The target is a PilZ domain-containing protein from Nitrospirota, possibly just one domain of it. The binder, a 113-residue nanobody, meets it at a patch of strands and the loops beside them. Every structure and outcome here is computed, and none rests on a binding measurement.

Target sequence: MHSRGRLIPDARLRQRPSEDTTVTEQRQHVRYQVEFPAIFAGAPSGVGIVYNLGMGGCKVVSDLPVKTGIRFTVHLQTPEQPIAITIQAATVQWTLKHEFGVEFHEMLEQERTRLGQFLATQANVVP

Starting nanobody: QVQLQESGGGLVQAGGSLRLSCAASGNISPTELVGWYRQAPGKEREFVAAILWGDDTAYADSVKGRFTISRDNAKNTVYLQMNSLKPEDTAVYYCASRGDQYWGQGTQVTVSS

Predicted complex (target, then binder):
């Protein structure tokens, strides 16, 4: 009876996004294996855990009820840095169960530089 | 290994206020996202509010303008100030950190008309 409720789906379902997916993305940037929280500000607003991050987008695990085409501002809370990296505009490209992918469209140059610097410290490229 | 403990719930009349607290023990990183969620009888658990290390916040549309989330890092505690409470805010409120790894036991909030 003890199981504490999980406000985001079971960790085994979200800890490492499945590579066996029917969703196909065309990516123009290298993606790195990451795991950190983010705020998605829009309609609706909510939170999620970011995976597979690159200069052009990321994969997210979240219970946020999104549909393809929904647009938000994204605040990426990367490790070691208290000030989130802000993506001024991002759009949901696909959804599958508790996962969705977003494409980044607008970033201030300062934020683009910060994102690039963060990614340069990452070692684990996602094929 | 990390324990979250909610407090501050109770019975309040519509229009009233409550402040919930979520105290964390254990090794929680300062970069931890902390959020509040709620579940009313017969409904799915829904997002209420969250705060990031740099004090960026997010709110569900249903509570925006009425609820305020804040954090005291020295006390390792996150607060949810709930003002202008409505009967539809009646629910068990849960705090959670870092997505699906840690969450509390919940605290009942009941708003009478």
């Amino acid at each position: 009876m003890h199981s504490r409720g999980r406000l985001i789906p079971d960790a085994r379902l979200r800890q490492r996004p499945s590579e066996d997916t029917t969703v196909t993305e065309q990516r123009q940037h290298v993606r790195y294996q990451v795991e950190f929280p983010a705020i998605f500000a829009g309609a609706p607003s909510g939170v999620g855990i970011v995976y597979n991050l690159g200069m052009g987008g990321c994969k997210v695990v979240s219970d946020l009820p999104v549909k393809t085409g929904i647009r938000f501002t994204v605040h990426l809370q990367t490790p070691e840095q208290p000030i989130a990296i802000t993506i001024q505009a991002a759009t949901v490209q696909w959804t599958l169960k508790h996962e969705f992918g977003v494409e980044f469209h607008e970033m201030l140059e300062q934020e683009r530089t910060r994102l690039g610097q963060f990614l340069a410290t990452q070692a684990n490229v996602v094929p | 290994q990390v324990q979250l403990q909610e407090s501050g719930g109770g019975l309040v009349q519509a229009g009233g206020s409550l402040r919930l607290s979520c105290a964390a023990s254990g090794n929680i990183s300062p970069t931890e996202l902390v959020g509040w969620y709620r579940q009313a009888p017969g409904k799915e658990r829904e997002f209420v509010a969250a705060i990031l290390w740099g004090d960026d916040t997010a709110y569900a549309d249903s509570v925006k303008g009425r609820f305020t989330i804040s954090r005291d890092n020295a006390k390792n505690t996150v607060y949810l100030q709930m003002n202008s409470l409505k009967p539809e805010d009646t629910a068990v409120y849960y705090c959670a950190s870092r997505g699906d790894q840690y969450w509390g036991q919940g605290t009942q909030v009941t708003v009478s008309s």

Numbering runs sequentially along each chain and follows no antibody scheme. The site includes the target's strand residues P37 to A41, G46, V47 and H75, and loop residues such as S45, Q77 and P79 to A84. All mutations are in the binder. Each trial is built on and compared with the incumbent, the best design so far.

## Trial 1: L52H

L52, in CDR2, rests against the target's I39, H75 and Q77. Does L52H render the binder less effective?

Prediction: Yes, much less. No reliable pose emerges, perhaps because histidine's rigid ring fits poorly among these side chains.

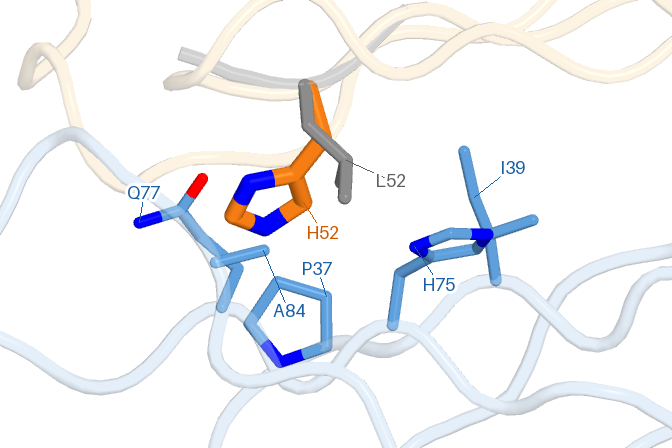
L52H overlaid on the incumbent's pose near I39, H75 and Q77, with the old side chain gray, the new one orange and target residues blue. Dashes in these pictures mark polar contacts in a single prediction; the description keeps to bonds found in a majority of the models.

## Trial 2: A58L and D100E

A58, in CDR2, touches the target's I39, while D100, in CDR3, has no lasting contact. What do A58L and D100E do to binding?

Prediction: They weaken it greatly, leaving the pose uncertain. Leucine may crowd a space suited to alanine, but the two effects cannot be separated.

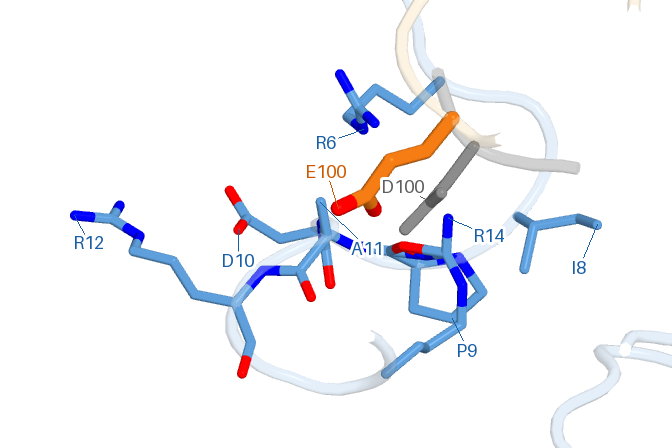
D100E overlaid on the incumbent's pose, near the target's R6, D10 and R14.

## Trial 3: L33K

L33, in CDR1, lies on the target's P37 and V47. What's L33K likely to do to binding?

Prediction: Likely diminish it sharply. The model finds no convincing complex. Burying a charge against two nonpolar residues is probably costly.

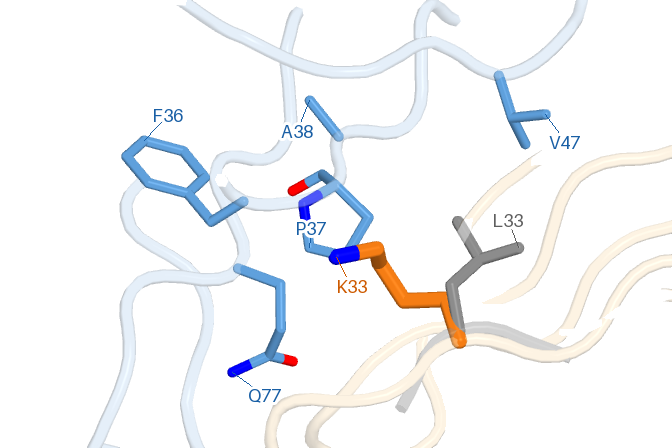
L33K overlaid on the incumbent's pose, near the target's P37 and V47.

## Trial 4: L52F and Y59K

L52 contacts the target's I39, H75 and Q77, and Y59, also in CDR2, grazes S45. Should L52F and Y59K go into the affinity-maturation round?

Prediction: No; they seem to undermine binding severely, and no dependable pose remains. A ring at 52 may again be too bulky, though Y59K could contribute.

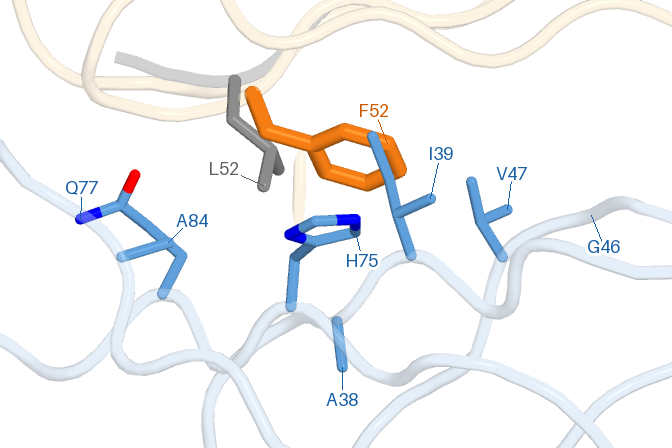
L52F overlaid on the incumbent's pose, near the target's I39, H75 and Q77.

## Trial 5: L52S and D100N

L52 sits against the target's I39, H75 and Q77, whereas D100 has no regular partner. Do L52S and D100N make the binder less effective?

Prediction: Yes, far less. The binder has no clear placement. Serine may be too short to reach I39, but this pair does not isolate it.

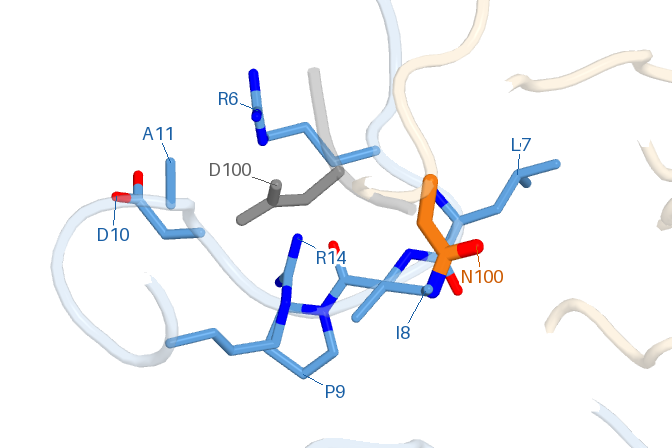
D100N overlaid on the incumbent's pose, near the target's R6, D10 and R14.

## Trial 6: L52I and G54L

Close to L52 and its contacts with I39, H75 and Q77, the binder's G54 forms a backbone-to-backbone hydrogen bond with the target's P82. What do L52I and G54L do to binding?

Prediction: They weaken it substantially, with no trustworthy pose. Isoleucine branches nearer the backbone, and losing glycine restricts the loop's shape. Either could disturb CDR2.

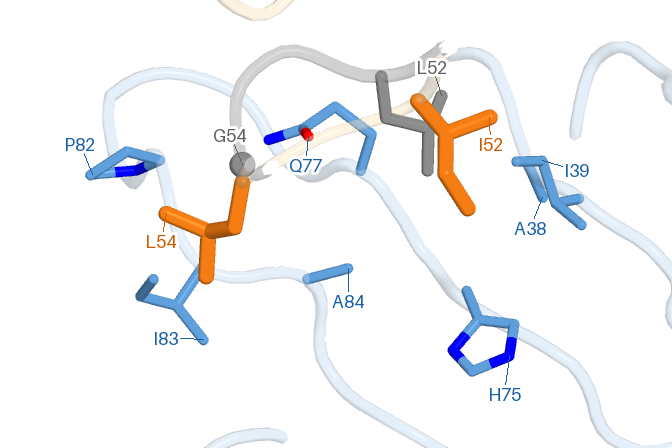
L52I and G54L overlaid on the incumbent's pose, near the target's I39, Q77 and P82.

## Trial 7: D56N

D56, in CDR2, only brushes the target's I39, H75 and A84. What's D56N likely to do to binding?

Prediction: Likely enhance it, and this design becomes the incumbent. N56 leans on H75 and hydrogen-bonds to it. A neutral amide can donate as well as accept hydrogen bonds and is easier to bury than a carboxylate, which may explain the gain.

The pose also shifts. The binder's K64 gains a hydrogen bond to the target's G42 backbone, while the binder's F47 loses its packing with S45, and W53 with Q77.

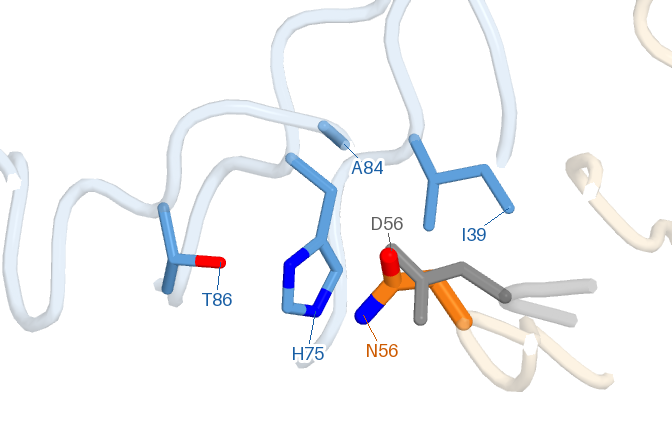
D56N beside the target's I39, H75 and A84.

## Trial 8: A50S and L52F

A50, in CDR2, lightly touches the target's I39 and V47, next to L52 on I39, H75 and Q77. Should A50S and L52F be taken forward?

Prediction: No; binding seems to suffer badly, and the pose is unresolved. Both pairs containing L52F fare poorly, which casts suspicion on the ring without clearing A50S.

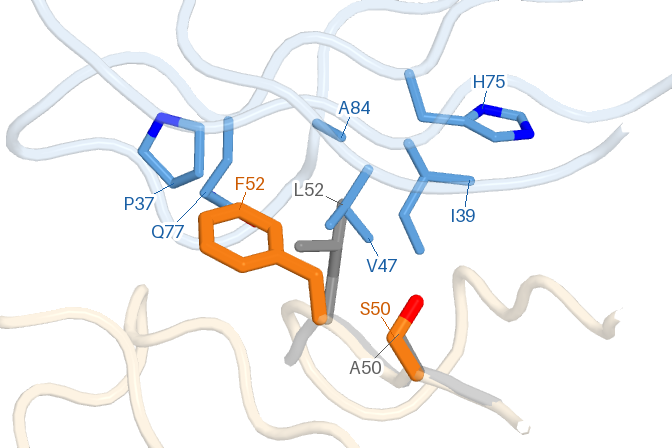
A50S and L52F overlaid on the incumbent's pose, near the target's I39, V47 and H75.

## Trial 9: A58D

A58 sets its methyl group against the target's I39. Does A58D render the binder less effective?

Prediction: Yes, far less, with no credible complex. Aspartate brings charge to a nonpolar contact. Like leucine in trial 2, it is also larger than alanine, so limited room could explain both results.

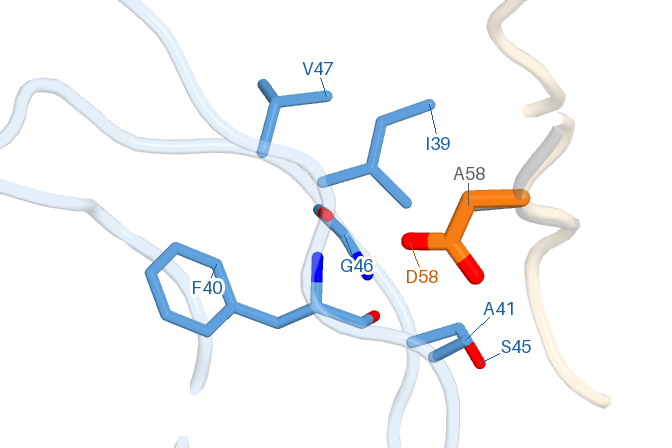
A58D overlaid on the incumbent's pose, near the target's I39, S45 and G46.

## Trial 10: L33A

L33 covers the target's P37 and V47. What does L33A do to binding?

Prediction: It weakens binding greatly, and the model cannot settle on a pose. Alanine probably leaves a gap. Taken with L33K, this suggests a need for both reach and nonpolar character.

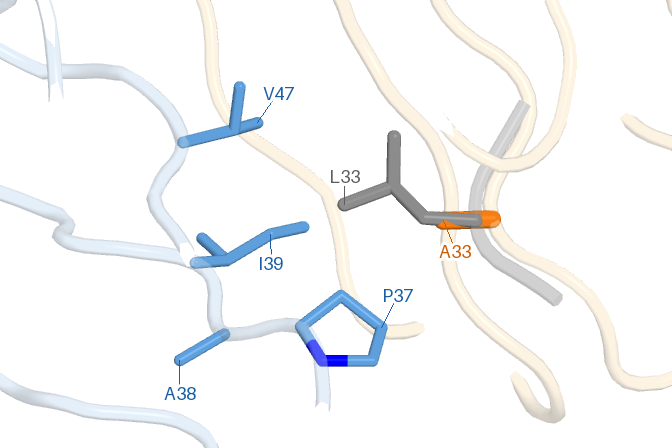
L33A overlaid on the incumbent's pose, near the target's P37 and V47.

## Trial 11: E32Y and V34I

E32 and V34 flank L33 in CDR1, and neither touches the target consistently. What are E32Y and V34I likely to do to binding?

Prediction: Likely enhance it, and both join the incumbent. Neither new residue makes a stable contact, and the bond from the binder's K64 to the target's G42 disappears. The contacts do not explain the gain, and neither mutation can be credited alone.

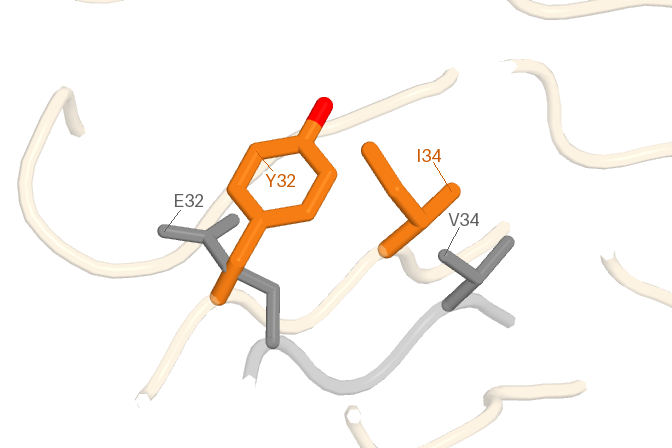
E32Y and V34I, with no target residue close enough to draw.

## Trial 12: T57A

T57, in CDR2, just skims the target's I39. Should T57A go into the affinity-maturation round?

Prediction: No; it seems to undermine binding severely, leaving no reliable pose. So faint a contact hardly accounts for this. Threonine may instead help hold CDR2 in shape.

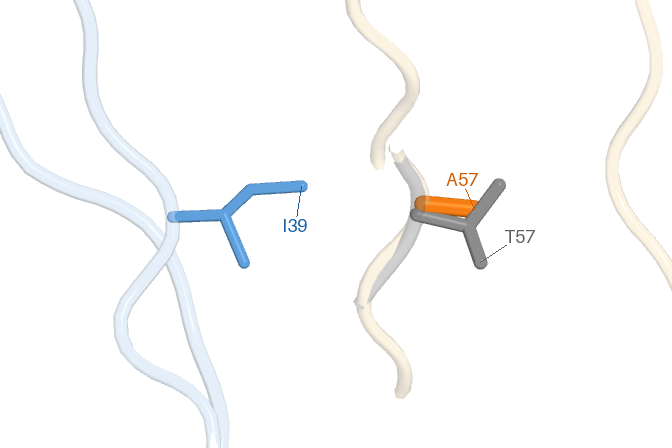
T57A overlaid on the incumbent's pose, near the target's I39.

## Trial 13: L52N

In the incumbent, L52 touches the target's P37, I39, H75 and Q77. Does L52N make the binder less effective?

Prediction: No, far more effective, and this is the new incumbent. N52 keeps the contact with I39 and forms a hydrogen bond with Q77. Asparagine resembles leucine in size and branching, so it plausibly fills the space while offering Q77 a polar partner.

The pose shifts too, which may contribute. The binder's Y32 now rests on the target's Q81 and P82, and L33 reaches A38, while A58 leaves I39.

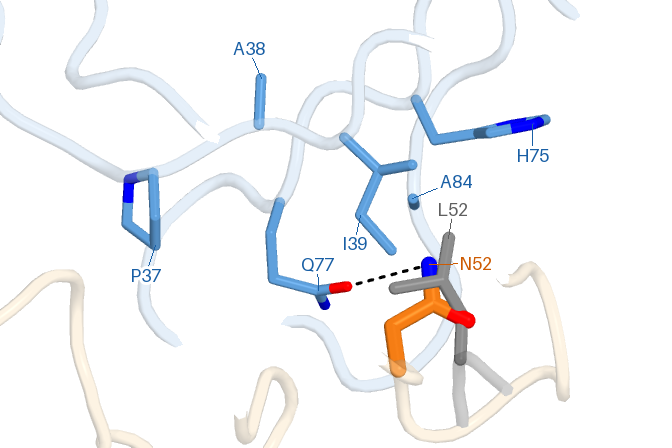
L52N among the target's I39, H75 and Q77.

## Trial 14: N52S and N56S

N52 touches the target's I39 and hydrogen-bonds to Q77, while N56 lies against H75. What do N52S and N56S do to binding?

Prediction: They weaken it greatly. S52 still bonds to Q77 but loses I39, and S56 stays on H75. In a shifted pose, the binder's F47, A50 and A58 pick up the target's S45, I39 and A41, respectively. Meanwhile Y32 loses Q81, L33 loses Q77 and F47 loses V47. The hydrogen bond alone appears insufficient, though either serine could be responsible.

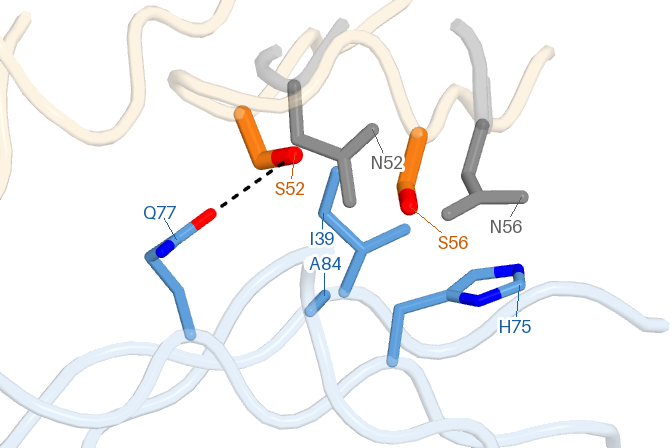
N52S and N56S near the target's I39, H75 and Q77.

## Trial 15: N52H

N52 links the target's I39 and Q77. What's N52H likely to do to binding?

Prediction: Likely diminish it sharply, with no convincing pose. Histidine can form hydrogen bonds, so, as in trial 1, its size and shape are the likelier problem.

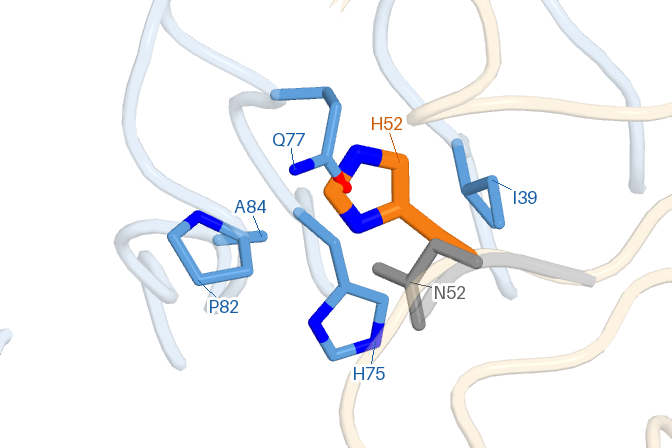
N52H overlaid on the incumbent's pose, near the target's I39, H75 and Q77.

## Trial 16: S29G

S29, in CDR1, makes glancing contact with the target's E80. Should S29G go into the affinity-maturation round?

Prediction: Optional; binding seems about the same, and the incumbent stays. G29 has no steady contact, suggesting that the touch on E80 matters little.

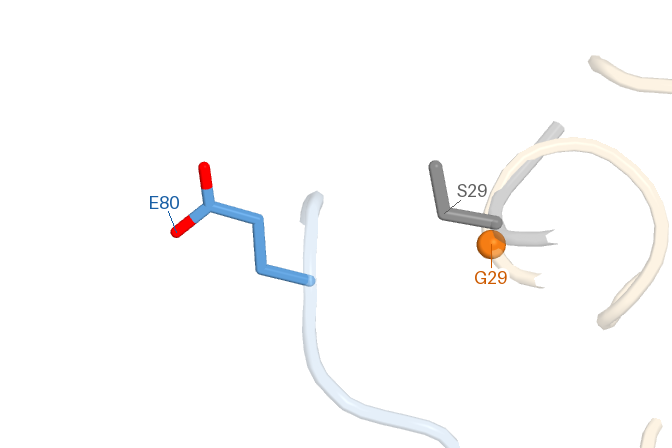
S29G near the target's E80.

## What the target wants

The best design comes from trial 13 and carries E32Y, V34I, L52N and D56N. It is predicted to bind far better than the starting nanobody, with a confidently modelled interface.

Final nanobody: QVQLQESGGGLVQAGGSLRLSCAASGNISPTYLIGWYRQAPGKEREFVAAINWGDNTAYADSVKGRFTISRDNAKNTVYLQMNSLKPEDTAVYYCASRGDQYWGQGTQVTVSS

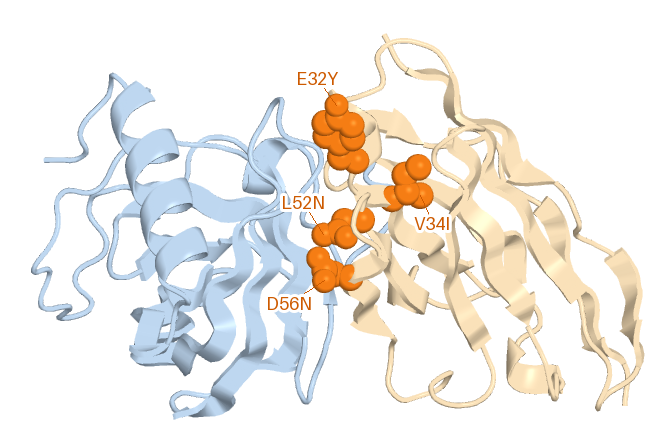
The final complex, with the target pale blue, the binder pale orange and side chains that differ from the start as orange spheres.

The predictions favor nonpolar cover for the target's strands. The binder's L33 spans P37, A38, I39 and V47 and reaches Q77, while framework residue F47 lies on G46 and V47. A small side chain suits position 58, beside the target's S45 and G46. The binder's aromatic Y32 lines the target's Q77 and E80 to P82, and W53 also rests on P82, although neither is tested alone.

At the polar edge, the predictions favor compact, neutral amides: the binder's N52 against I39 and bonded to Q77, and N56 against H75.

They argue against lysine or alanine at binder position 33, histidine at 52, aspartate at 58 and alanine at 57. Phenylalanine, isoleucine or serine at 52, leucine at 54 or 58, and serine at 56 also look risky, but that evidence comes only from paired mutations.